The target is a bacterial DUF2203 family protein: MNYQHTIHFTLEAANDKLDNIKADIEEMMNLKRKLDQKGFDVYSHSYLGGSGPNGQGAFPEEMEGLINILRRLNDDGVIVKGIDRGLVDFPHLRNNGEEVYLCWKYGEGDINWWHTIPDGFSGRRNISEL

The starting antibody Fv, numbered sequentially along each chain: VH: QVQLKESGPGLVAPSQSLSITCTVSGFSLTSYSVNWIRQPPGKGLEWLGMIEWQGGTLYNSALKSRLSITKDNSKSQVFLKMNSLQTDDTARYYCARDLSRLDPSLVFNYWGQGTLVTVSA VL: DIQMTQTTSSLSASLGDRVTISCRASHDVKHFLNWYQQKPDGTLKLLIYYIEYLQSGVPSRFSGSGSGTDYSLTISNLEQEDVATYFCQQSGADPATFGGGTKLEIK

This is the structural model for those sequences.
Amino acid sequence: MNYQHTIHFTLEAANDKLDNIKADIEEMMNLKRKLDQKGFDVYSHSYLGGSGPNGQGAFPEEMEGLINILRRLNDDGVIVKGIDRGLVDFPHLRNNGEEVYLCWKYGEGDINWWHTIPDGFSGRRNISEL
Amino acid sequence: QVQLKESGPGLVAPSQSLSITCTVSGFSLTSYSVNWIRQPPGKGLEWLGMIEWQGGTLYNSALKSRLSITKDNSKSQVFLKMNSLQTDDTARYYCARDLSRLDPSLVFNYWGQGTLVTVSA
Amino acid sequence: DIQMTQTTSSLSASLGDRVTISCRASHDVKHFLNWYQQKPDGTLKLLIYYIEYLQSGVPSRFSGSGSGTDYSLTISNLEQEDVATYFCQQSGADPATFGGGTKLEIK
Repeated sequence: MNYQHTIHFTLEAANDKLDNIKADIEEMMNLKRKLDQKGFDVYSHSYLGGSGPNGQGAFPEEMEGLINILRRLNDDGVIVKGIDRGLVDFPHLRNNGEEVYLCWKYGEGDINWWHTIPDGFSGRRNISEL
Repeated sequence: QVQLKESGPGLVAPSQSLSITCTVSGFSLTSYSVNWIRQPPGKGLEWLGMIEWQGGTLYNSALKSRLSITKDNSKSQVFLKMNSLQTDDTARYYCARDLSRLDPSLVFNYWGQGTLVTVSA
Repeated sequence: DIQMTQTTSSLSASLGDRVTISCRASHDVKHFLNWYQQKPDGTLKLLIYYIEYLQSGVPSRFSGSGSGTDYSLTISNLEQEDVATYFCQQSGADPATFGGGTKLEIK
């Protein structure tokens, strides 16, 4: 197949999924803030492409908790794009067949934004243009 | 050590263009977003826009038609260009690094000292 | 745009005082409320992000609180070096917006 993702959401399914994962997103953001206060760089974890704790000993429980949330979201097809702001994308097929991302940031009620995969958050368009 | 420093023209005539360079050190422009903020004399702070790690830009909609933000990752420089200057564009212009690696938080954890730009005939 | 209001534009206090600076948002900003200090020479630094978290190097006499639309910065045991203008800023909606500032002076 010619799509980047195997899981795609309708807008309604994405909003329903969002309701189910909101507590995980809040805890993800909370764990990130705790790790920052402890001086741990979350991007040093191998799950996020890093090489390990880099002389700080073993990762704390907050790091493994964060990674577990990221794995669950990924397994559900939810793409975490920004840990600090709770920024997530949902793969979606437009009526014209184009694969795009429905885009949501923590604090934004229902999903109102989308963007093409290369445009990213900065290129978000209102759902009325979907 | 994270540092940012603005370099600008000081004095600019009305209707001309402004160009300011932000030179950064202690972090990579391929990892963090950089923002531009200005402050007119005796007034508050106004966010102008940003350039993110992959080169995407976001502008304050009130100023978008006059702004361009670009960067050179290899030189560790971010550039602000603003067209059609008027006297009310007189301000101290700051560049600032985003708190978050990669996708921006719009929290500005390191600031340059700012550079004063005066728009006067 | 979300409007940030700091009703008190200037404030005088004595050394050792506890000072509270208020900030109100036109809409709920959730966690996304930050505080900056601007010294008289124009230099800016982040004090507090996400309501209550101190930036590295900021003294523990600074604290933040609030929820919804109403937020506060508290400085306990005021010191001479705290003479500055304090800005709140929301980062929950685009564009990021700042309050008008509260200038703190020692009397």

All structures and outcomes here are computed predictions, not measurements.

## Candidate 1

VH L58F enlarges a CDR-H2 residue with no steady target contact, and VL A93G trims a CDR-L3 residue grazing target K105. The variant is predicted to be far less able to bind. No reliable pose emerges to explain why, and the start remains the running best.

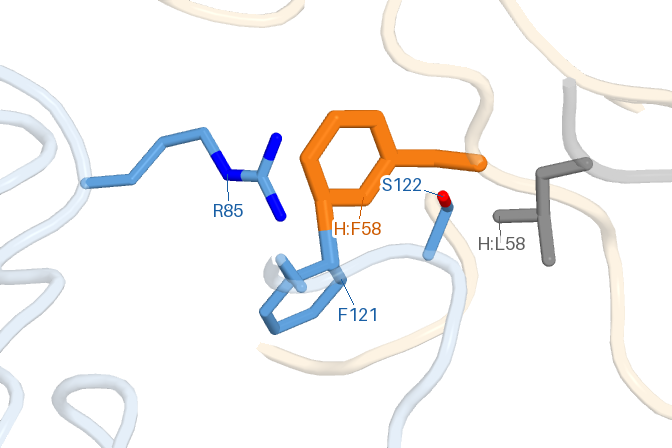
VH L58F near target R85, F121 and S122, with the old side chain gray, the new orange and the target blue. These views use one predicted model apiece and draw its polar contacts as dashes; the text goes by what most predictions agree on, which may be fewer bonds.

## Candidate 2

VL F32L removes a CDR-L1 ring lying against target R85 and Y106, while VL A93P puts proline beside target K105. The pair leaves a much weaker predicted binder. Its placement is uncertain; lost aromatic packing or a stiffened loop could be responsible.

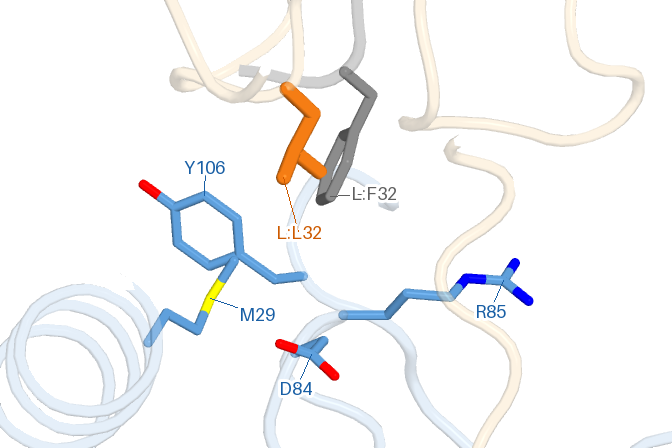
VL F32L with target M29, D84, R85 and Y106.

## Candidate 3

VL Y50K replaces a CDR-L2 ring resting on target R33. It comes with VL S91T, where serine brushes target R85, and VH L58I. Predicted affinity goes down sharply, and the pose is unresolved. Lysine may repel target R33, but that swap is not isolated.

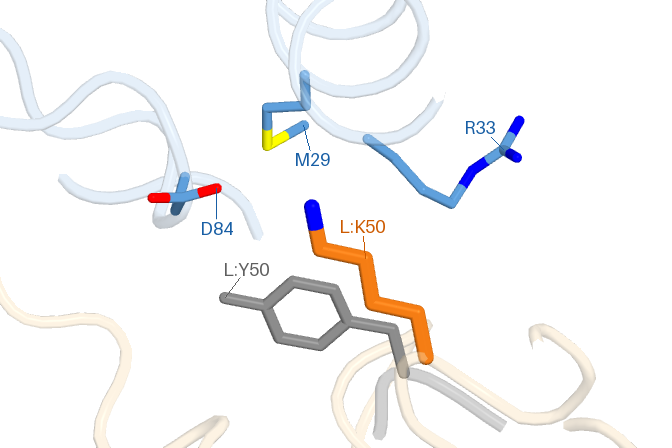
VL Y50K with target M29, R33 and D84.

## Candidate 4

VH E52M replaces a CDR-H2 glutamate that hydrogen-bonds to target S122. Due to this swap, the modelled interaction is undermined. Methionine is a poor hydrogen-bond partner, which may matter in this background, though no dependable pose confirms it.

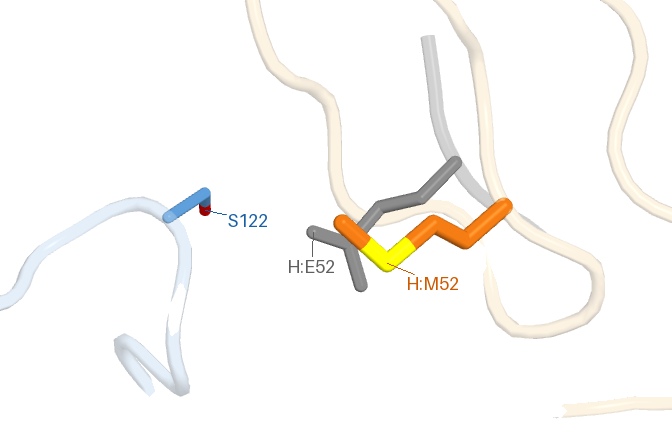
VH E52M with target S122.

## Candidate 5

VH S100F replaces a CDR-H3 serine hydrogen-bonded to target D84. It comes with VH L58S and VL D94S, where aspartate grazes target R85 and F121. Relative to the running best, these swaps greatly weaken the predicted association. The geometry is unclear, but a bulky, nonpolar ring plausibly suits target D84 poorly.

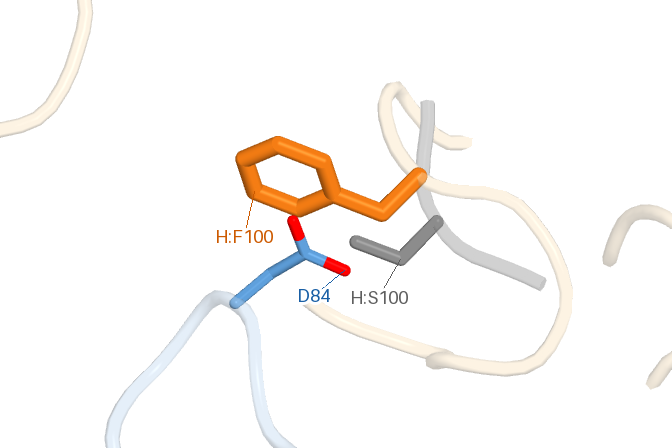
VH S100F with target D84.

## Candidate 6

VH E52M returns with two CDR-H3 swaps. VH D103E lengthens an acid lying against target K81 and G82, and VH P104I replaces a proline with a backbone hydrogen bond to target R85. Assuming the binder acquires all three, the complex is expected to be far more stable. This becomes the running best.

VH E103 nestles against target Y43, G82, I83 and D84, hydrogen-bonding to Y43 and the backbone of I83 and D84. Its extra reach may outweigh the like charge of target D84. VH S105 now also meets that aspartate, whereas VH I104 only skims the target and VH M52 has no steady contact. Since VH E52M alone is unfavorable, the CDR-H3 swaps probably drive the gain, in unknown shares.

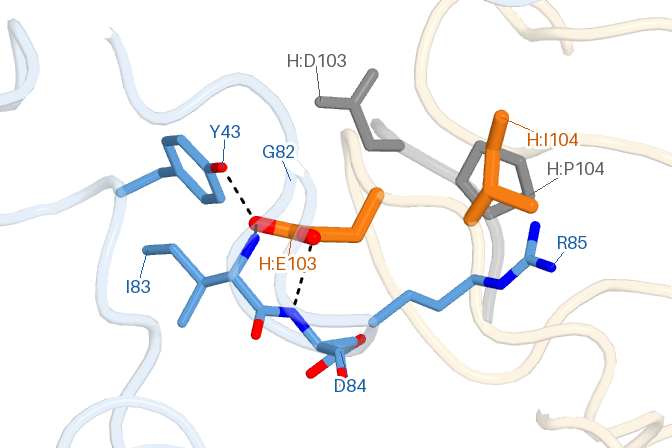
VH D103E and P104I with target Y43, G82, I83, D84 and R85, the old binder overlaid on the new pose.

## Candidate 7

VL F32L again removes the ring against target R85 and Y106, while VL Y53F strips the hydroxyl from a CDR-L2 tyrosine contacting target R33 and Q37. This variant is predicted to be much less able to bind, and yields no trustworthy pose. Both candidates containing VL F32L fare badly, suggesting the ring matters, although neither isolates it.

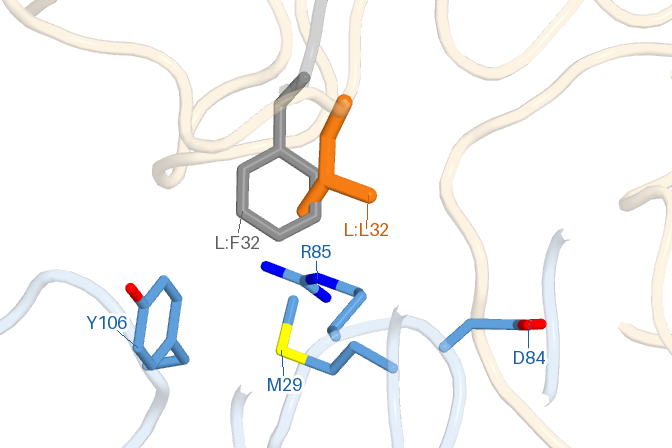
VL F32L with target M29, D84, R85 and Y106.

## Candidate 8

VL G92L adds a side chain where CDR-L3 makes a backbone hydrogen bond to target K105. The swap leaves a stronger predicted binder and is carried forward. The bond survives, the leucine packs against target Y106, and VH I104 settles against target R85. Covering more aromatic surface without sacrificing the bond likely explains the gain.

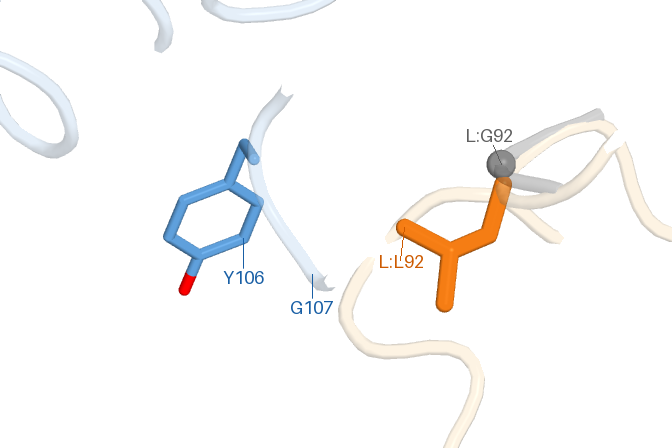
VL G92L with target Y106 and G107.

## Candidate 9

VH S105W replaces a CDR-H3 serine lightly touching target D84 and R85. Predicted affinity goes down steeply. No convincing pose results, but tryptophan is probably too large to fit beside this target loop.

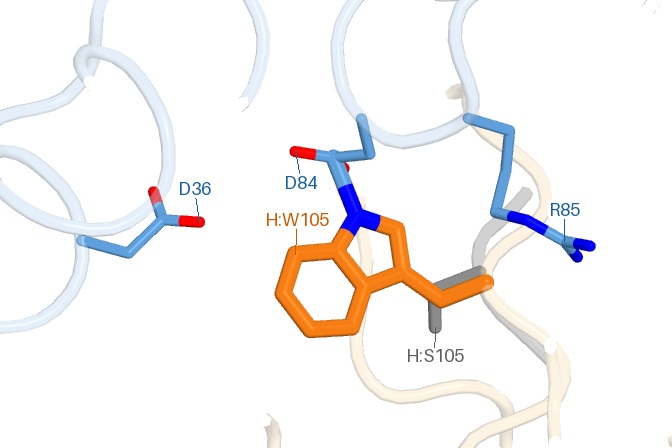
VH S105W with target D36, D84 and R85.

## Candidate 10

VH R101E reverses a CDR-H3 charge salt-bridged to target D41, and VH W53Y alters a CDR-H2 residue without steady contact. Due to these swaps, the computed interaction is severely undermined.

Neither new residue engages the target. VH E103 loses target Y43 and VH I104 loses target R85, although VH E103 gains contacts with target D84 and R85, and VH M52 with target S122. Breaking the salt bridge likely unsettles the neighboring loop residues.

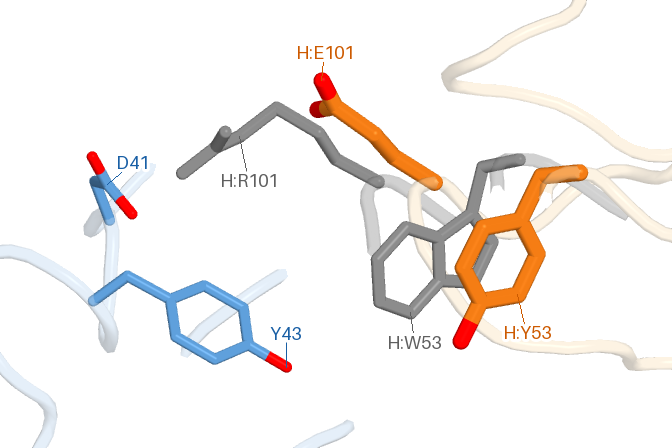
VH R101E and W53Y with target D41 and Y43.

## Candidate 11

VH L102Y replaces a CDR-H3 leucine leaning on target Y43. Relative to the running best, it leaves the predicted association about the same and is not kept. Tyrosine retains the packing, so either side chain seems adequate. New hydrogen bonds from VH S100 to target K32 and D36 bring no evident net benefit.

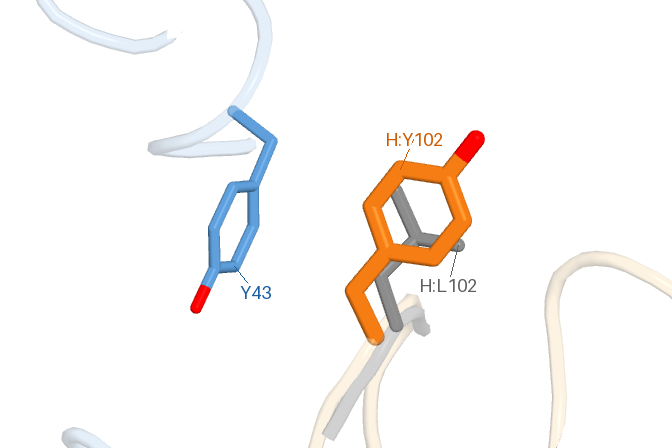
VH L102Y with target Y43.

## Candidate 12

VH Q54D adds a charge at a CDR-H2 position lacking steady target contact. Assuming the binder acquires it, the complex is expected to be about as stable as before. The aspartate also finds no partner, presumably being too distant, and is not kept.

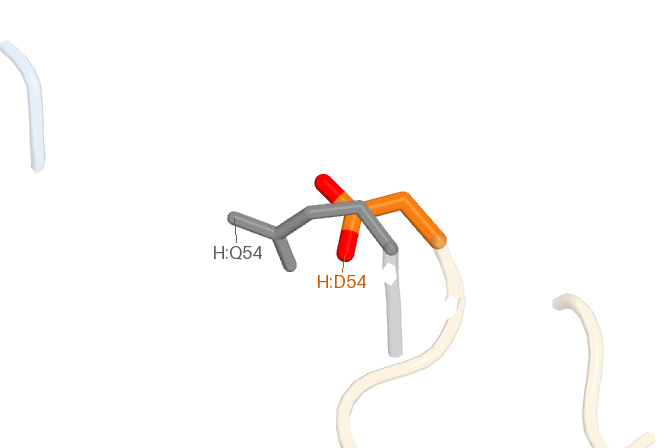
VH Q54D, with no target residue close enough to draw.

## Candidate 13

VH L99K in CDR-H3 and VL V29I in CDR-L1 change residues with no lasting target contact. The variant is predicted to be better able to bind, and both swaps join the running best.

VH K99 forms a salt bridge with target D36, despite the positive target K32 nearby, while VL I29 remains unengaged. The new charge pair is the likelier cause, though an indirect contribution from isoleucine is possible.

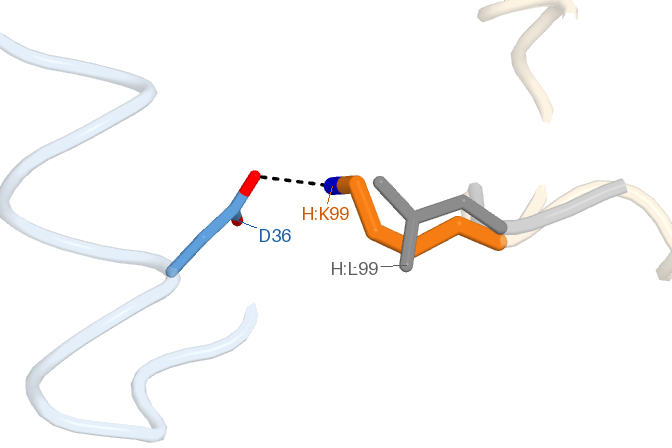
VH L99K with target D36.

## Candidate 14

VH S105V replaces the serine now resting against target D84, and VL Y49V removes a framework tyrosine hydrogen-bonded to target Q37. Together they leave a far weaker predicted binder.

VH V105 still meets target D84, but VL V49 loses its contact and the pose shifts. VH L106 releases target R85, and VL H31 releases target M29 and R33. The tyrosine may anchor the orientation, though either swap could contribute.

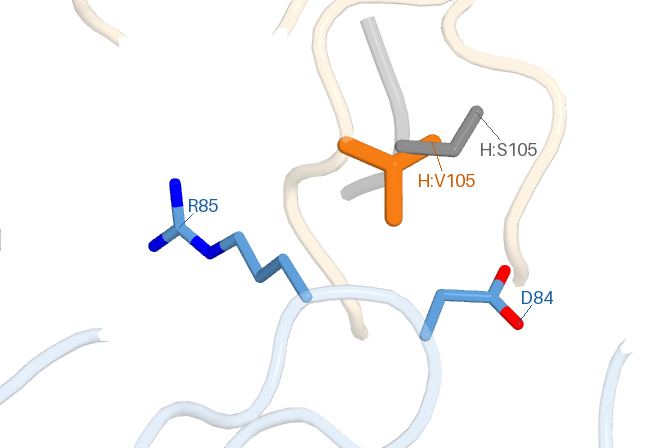
VH S105V with target D84 and R85.

## Candidate 15

VH L58M changes a leucine that now lies against target F121 and S122, and VH S105D replaces the serine against target D84. Predicted affinity goes down. Methionine keeps the same partners, while VH D105 presses its negative charge close to target D84, making repulsion the likelier explanation.

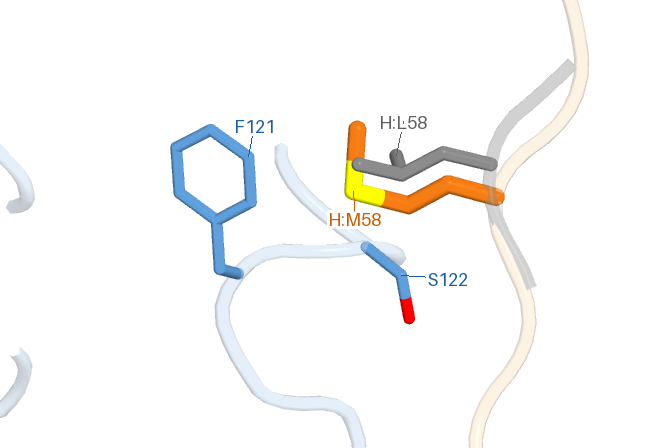
VH L58M with target F121 and S122.

## Candidate 16

VL F32Y adds a hydroxyl to the ring against target Y106, and VL Y50G deletes the ring against target R33. Due to these swaps, the modelled interaction is greatly undermined.

VL Y32 trades target Y106 for packing against target M29 and a hydrogen bond to the backbone of target D84. VL G50 has no steady contact, VL H31 loses target M29, and VH K99 loses its salt bridge. The new contacts apparently cannot repay these losses.

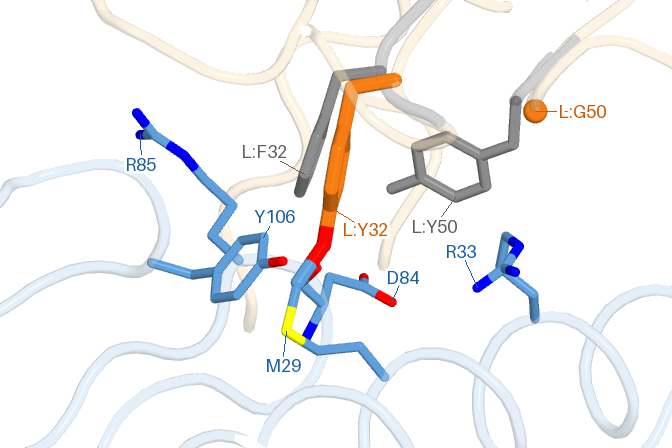
VL F32Y and Y50G with target M29, R33, D84, R85 and Y106.

## What the predictions favor

Candidate 13 is the overall best, predicted to bind far better than the start. It carries VH E52M, L99K, D103E and P104I, with VL V29I and G92L.

Its sequence: VH: QVQLKESGPGLVAPSQSLSITCTVSGFSLTSYSVNWIRQPPGKGLEWLGMIMWQGGTLYNSALKSRLSITKDNSKSQVFLKMNSLQTDDTARYYCARDKSRLEISLVFNYWGQGTLVTVSA VL: DIQMTQTTSSLSASLGDRVTISCRASHDIKHFLNWYQQKPDGTLKLLIYYIEYLQSGVPSRFSGSGSGTDYSLTISNLEQEDVATYFCQQSLADPATFGGGTKLEIK

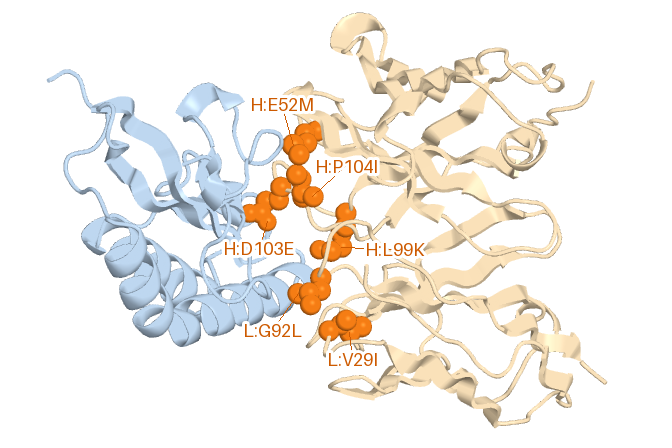
The final complex, target pale blue and binder pale orange, with side chains that differ from the start as orange spheres.

In CDR-H3, the predictions favor positive side chains at VH 99 and 101, facing target D36 and D41, and glutamate at VH 103, reaching target Y43 and the backbone of target I83 and D84. Small, neutral serines suit VH 100 and 105 beside target D84, while leucine or tyrosine serves at VH 102.

On the light chain, they favor tyrosines at VL 49, 50 and 53 along the target helix bearing R33 and Q37, with phenylalanine at VL 32 and leucine at VL 92 against target Y106.

They most clearly disfavor great bulk at VH 105. Combined swaps also argue against acids at VH 101 or 105, a large ring at VH 100, and removing the rings at VL 32, 49 or 50.